The target was a galectin from Dreissena polymorpha.

Target sequence: MATVATYPPTPFIYNMGSIYKGKTIFISGFIPPNADRFNVNFESKPWGPDIAFHCDFRVNQNVIVLNSFANNAWGTEERVTKDFPLKPKDFFEMTIRVEKDGFKVSVNNNCHLHYNHRMKPLSQFTHLRIDGSVIIKKVRHQ

Starting nanobody, numbered sequentially along the chain: QVQLVESGGGLVQAGGSLRLSCAASGSNLGYYRQGWYRQAPGKQRELVAAISEFGGTAYADSVKGRFTLSRDNAKNTVYLQMNSLKPEDTAVYYCNVRGPGNYWGQGTQVTVSS

All structures and outcomes here are model predictions, and none was tested by experiment.

Round 1 made P100G/N102G in the binder's CDR3, and the predicted outcome against the starting design was a large loss of binding. N102 had rested against target F69 and N72 and hydrogen-bonded to N72, while P100 only grazed the target. The variant could not be docked reliably. The glycines may have loosened the loop as well as removing contacts, but neither edit was tested alone.

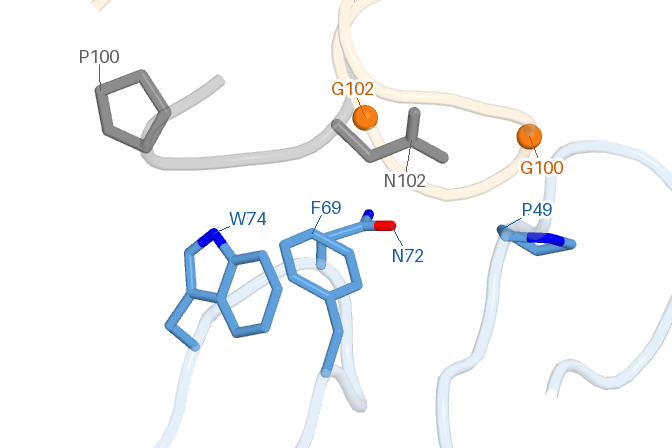
P100G/N102G laid onto the earlier design's pose near target P49, F69, N72 and W74, with old side chains gray, new ones orange and target residues blue. Dashes in these pictures mark polar contacts in a single prediction; only those that persist from model to model count as bonds in the text.

Round 2 made R33E in CDR1, and predicted binding rose sharply over the starting design. The arginine had formed a salt bridge with target E43 but sat close to the like charge of target R129. Glutamate paired with R129 instead, while still packing against and hydrogen-bonding to target W47. Binder E53 switched its salt bridge from R129 to target R37, and binder L47 gained contact with target P46. Turning repulsion into attraction probably drove the gain, and R33E was kept.

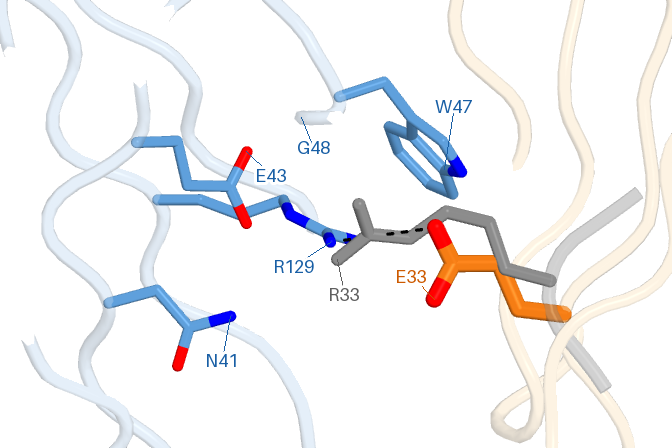
R33E beside target E43, W47 and R129.

In round 3, with P100D in CDR3, predicted affinity roughly matched the best design so far. Proline and aspartate both only brushed target W74, so the side chain seemed to matter little. The edit was not kept.

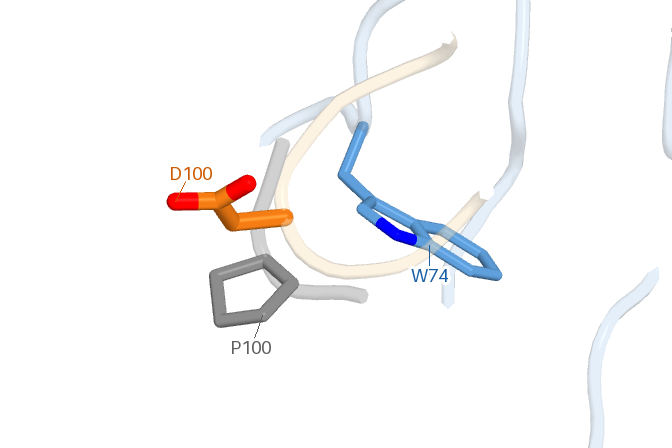
P100D beside target W74.

For round 4, N102D in CDR3, the computed outcome against the best design so far was a loss. Aspartate still lay against target F69 and N72, but a backbone-to-backbone hydrogen bond replaced the asparagine's bond to N72. Elsewhere, binder R98 gained packing on target P49, and binder L47 lost target P46. A neutral amide may suit this uncharged patch better, and N102 stayed.

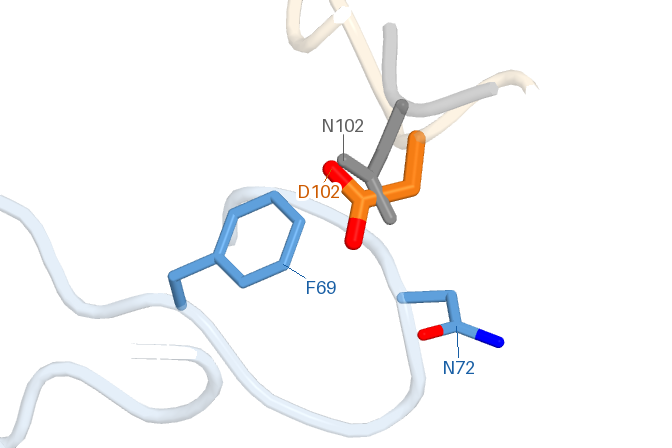
N102D beside target F69 and N72.

Round 5 put F54K into CDR2, and predicted binding fell far below the best design so far. The phenyl ring had covered target R37, D131 and G132. Lysine gave up that packing for a salt bridge with target D36, which apparently could not replace a broad, flat contact. F54 was retained.

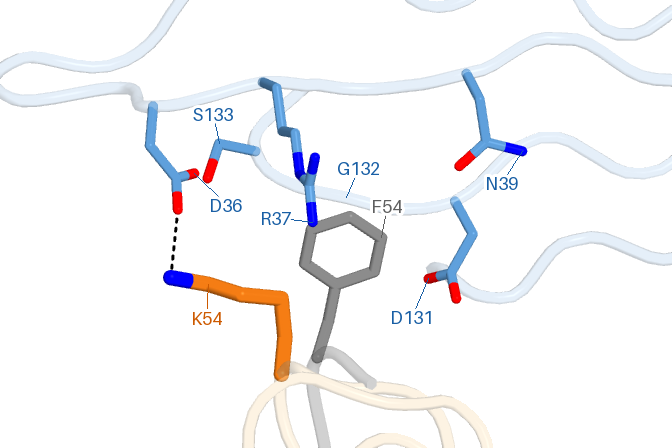
F54K among target D36, R37, D131 and G132.

In round 6, with I51M/F54E in CDR2, modelled affinity dropped steeply from the best design so far. Binder I51 had scarcely reached target W47, whereas F54 had been well packed, and the variant had no trustworthy pose. Replacing the ring with an acid near target D131 was a plausible cause, though I51M may have contributed. Both were discarded.

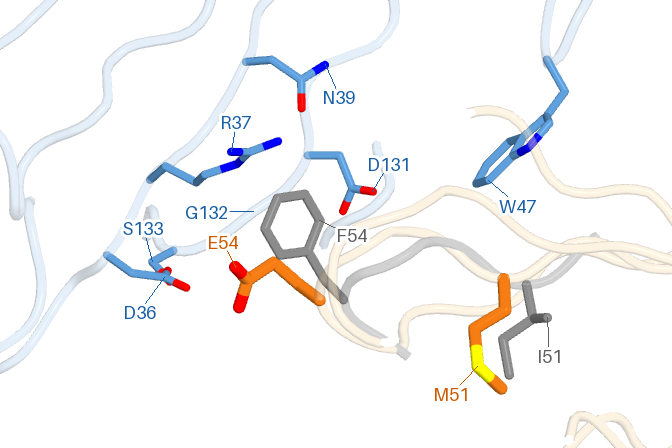
I51M/F54E near target D36, R37, W47 and D131.

For round 7, R98L in CDR3, the predicted result was a large loss against the best design so far. Despite lying near target R129, the arginine had hydrogen-bonded to the backbone of target P49 and leaned on target F69. Leucine is shorter and has no side-chain donor, which may explain why no convincing complex emerged. R98 stayed.

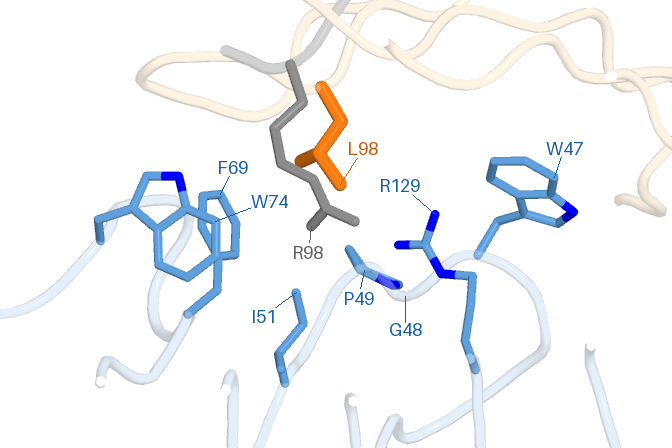
R98L near target P49, F69 and R129.

Round 8 combined F54Y/R98W, in CDR2 and CDR3, and expected binding was far below the best design so far. With no dependable pose, the new contacts could not be read. Tyrosine added a hydroxyl to the ring that had packed on target R37, and tryptophan replaced a flexible donor with rigid bulk. Either could have been responsible, and neither was kept.

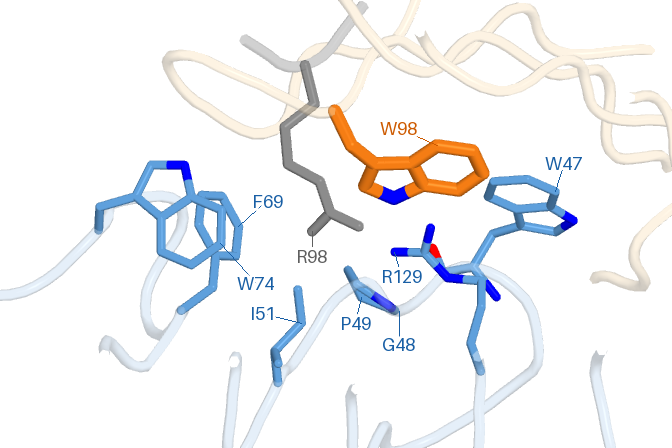
R98W, from the F54Y/R98W variant, near target P49, F69 and W74.

In round 9, with L29I/G101R, predicted affinity increased over the best design so far. Position 29 in CDR1 made no lasting target contact before or after. In CDR3, R101 packed on target A73, where glycine had held no steady contact, and binder P100 and N102 gained backbone-to-backbone hydrogen bonds with target W74 and N72, respectively. This suggested a better-seated CDR3, although the edits were not separated. Both were carried forward.

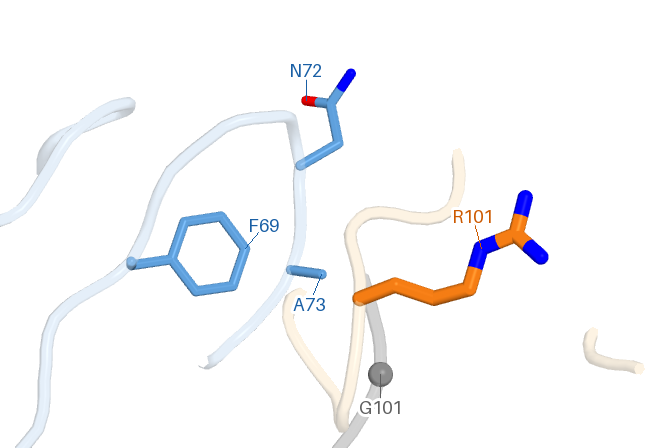
G101R, from the L29I/G101R variant, near target F69, N72 and A73.

For round 10, F54T in CDR2, the modelled outcome was a loss relative to the best design so far. Threonine hydrogen-bonded to target D131 and still touched G132, but no longer packed on R37. Binder E33 also lost its packing on target W47. As with lysine, a new polar bond seemed a poor trade for the ring, so F54 stayed.

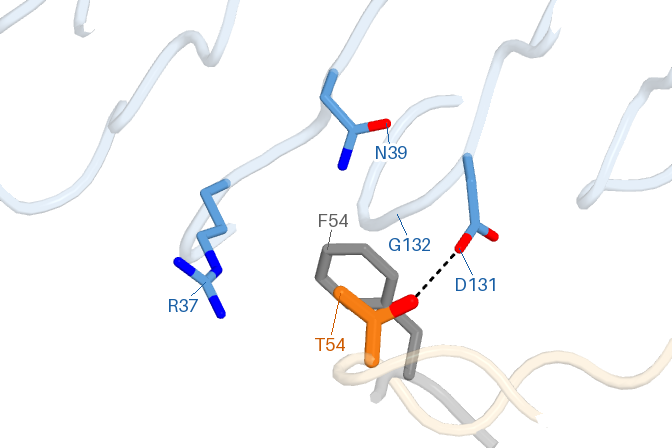
F54T beside target R37, D131 and G132.

Round 11 tried G99K in CDR3, and predicted binding was about level with the best design so far. The glycine backbone had hydrogen-bonded to target W74, whereas lysine made no steady contact. Binder P100 lost its bond to W74 too, and R98 lost one to the target W47 backbone. Binder R101 shifted from target A73 to N72, and N102 gained a backbone hydrogen bond there, perhaps compensating. The edit was not kept.

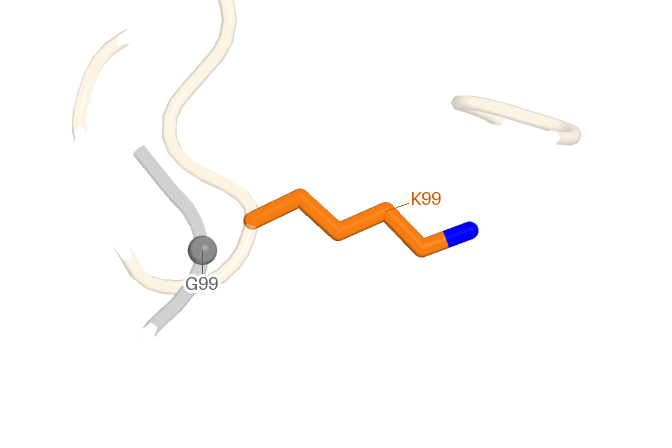
G99K, with no target residue close enough to be drawn.

In round 12, with A50Y/T57F in CDR2, computed affinity fell far below the best design so far. Position 50 packed on target W47 and position 57 only skimmed target P11, both before and after. Binder R101 lost target A73, while N102 gained a backbone bond to target N72. These modest changes did not explain so large a loss, though crowding at W47 was possible. Both edits were dropped.

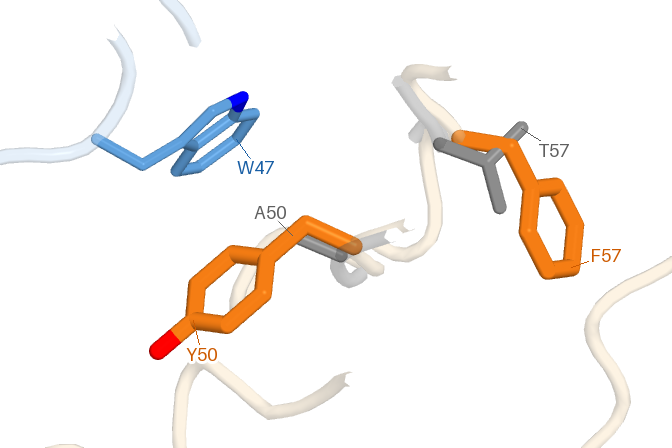
A50Y/T57F near target W47.

For round 13, E33R/R101G, which restored starting residues in CDR1 and CDR3, the predicted outcome was a large loss against the best design so far. R33 still packed on target W47 but lacked the glutamate's hydrogen bond to it and its salt bridge with target R129. G101 gave up target A73. Binder E53 lost its pairing with target R37, and binder R98 and P100 lost bonds to the backbones of target W47 and W74. This agreed with rounds 2 and 9 without apportioning the loss, and E33 and R101 remained.

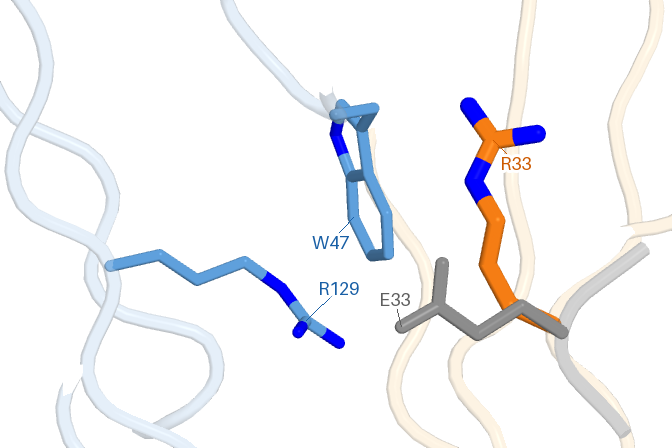
E33R, from the E33R/R101G variant, beside target W47 and R129.

Round 14 placed G56L in CDR2, and modelled binding dropped far below the best design so far. Glycine had only grazed target P11 and W47. Leucine packed on target T10 and P11, and binder E53 gained packing on target R37, so the contacts did not account for the result. The loop may need a backbone shape that glycine adopts most easily. G56 stayed.

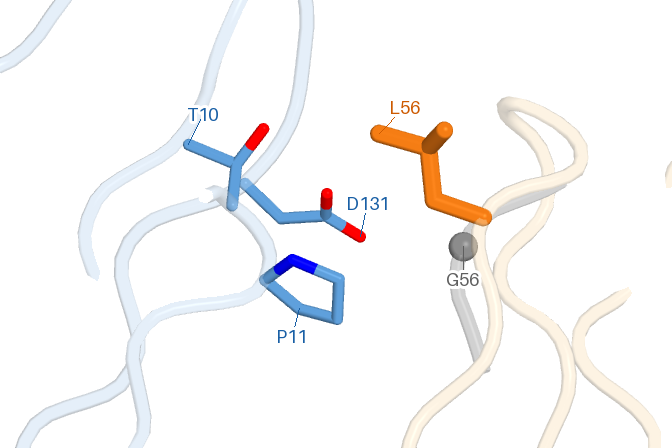
G56L near target T10, P11 and D131.

In round 15, with A58F in CDR2, predicted affinity rose above the best design so far. Alanine had touched only target W47, while phenylalanine kept that contact and extended to target I13 and P46. The ring probably buried more of this nonpolar patch, and A58F was carried forward.

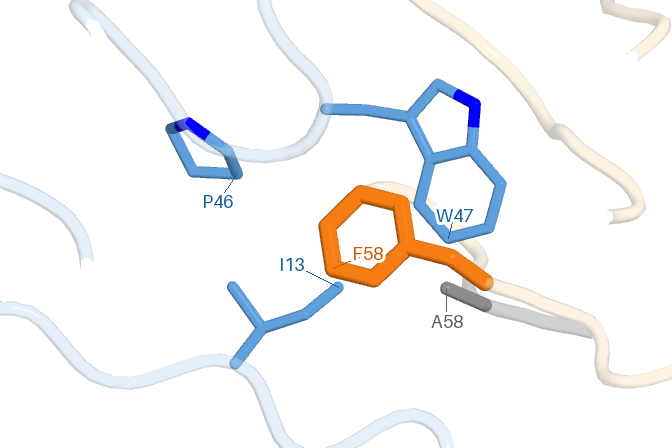
A58F beside target I13, P46 and W47.

For round 16, G99K again but now alongside F58, the computed outcome was a loss against the best design so far. As before, binder positions 99 and 100 lost their bonds to target W74, R98 its bond to target W47, and R101 its packing on target A73. N102 again gained a backbone bond to target N72, but this time R101 did not settle there. That might explain the difference from round 11, though only tentatively. G99 stayed.

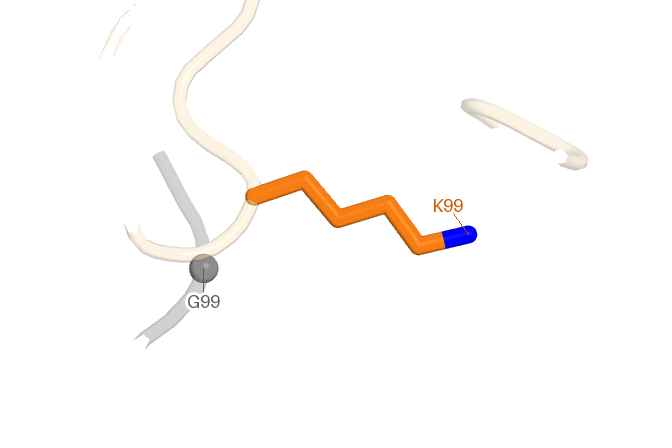
G99K in the design carrying F58, with no target residue near enough to be drawn.

Round 17 tried R101K in CDR3, and predicted binding held about even with the best design so far. Lysine packed on target A73 as arginine had, suggesting that either long, basic side chain could serve. R101 was retained.

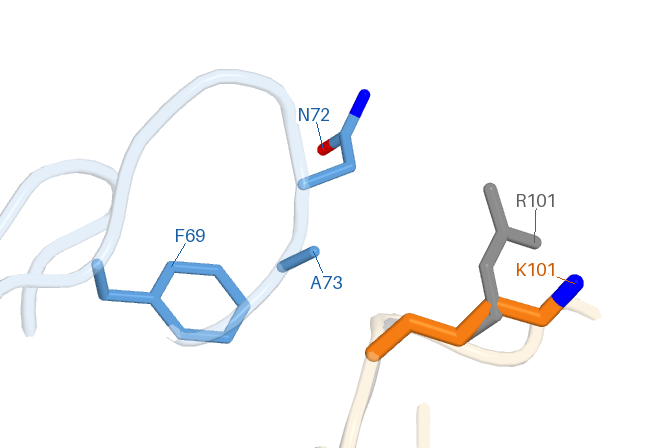
R101K near target F69, N72 and A73.

In round 18, with S52K in CDR2, expected affinity fell far below the best design so far. Serine had nestled against target W47 and hydrogen-bonded to target D131, and the variant yielded no credible pose. Lysine could in principle pair with D131, but it was probably too long for the space and would bring positive charge near target R129. S52 stayed.

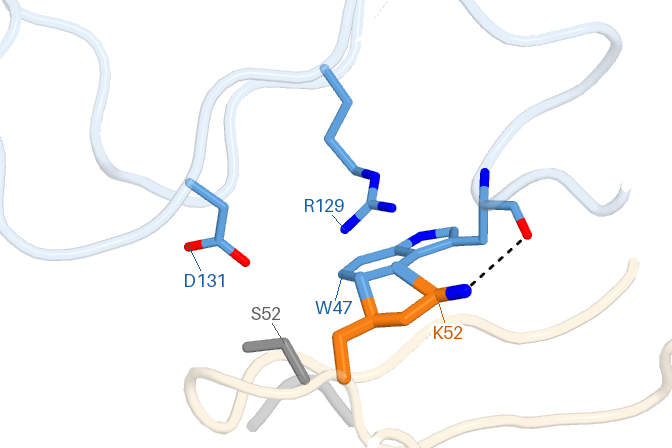
S52K near target W47, R129 and D131.

The best design overall came from round 15. It carried L29I/R33E/A58F/G101R and was predicted to bind far better than the start, with a confidently modelled interface.

Final sequence: QVQLVESGGGLVQAGGSLRLSCAASGSNIGYYEQGWYRQAPGKQRELVAAISEFGGTFYADSVKGRFTLSRDNAKNTVYLQMNSLKPEDTAVYYCNVRGPRNYWGQGTQVTVSS

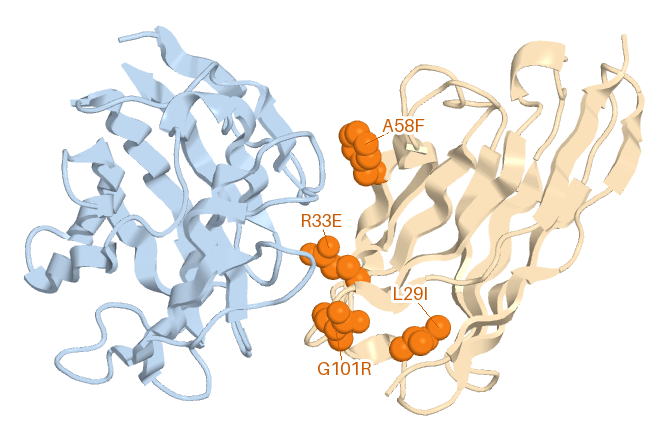
The whole final complex, with the target pale blue, the binder pale orange and the side chains that differ from the start as orange spheres.

The predictions favored a binder that surrounds target W47, using L47, A50, a small hydrogen-bonding serine at 52 and a phenylalanine at 58 that also reaches target I13 and P46. They favored an acid at binder 33 to meet target R129, with E53 paired to target R37, and phenylalanine at 54 across target R37, D131 and G132. In CDR3 they favored arginine at 98 to hydrogen-bond to the target backbone, glycine at 99 for backbone bonding to target W74, arginine or lysine at 101 against target A73, and neutral asparagine at 102 against target F69 and N72.

They disfavored arginine at binder 33, lysine at 52, leucine at 56 or 98, aspartate at 102, and trading the ring at 54 for a polar or charged side chain. Lysine at 99 was at best neutral, and the paired aromatics at 50 and 57 and paired glycines at 100 and 102 both fared badly. An added contact did not by itself mean better predicted binding.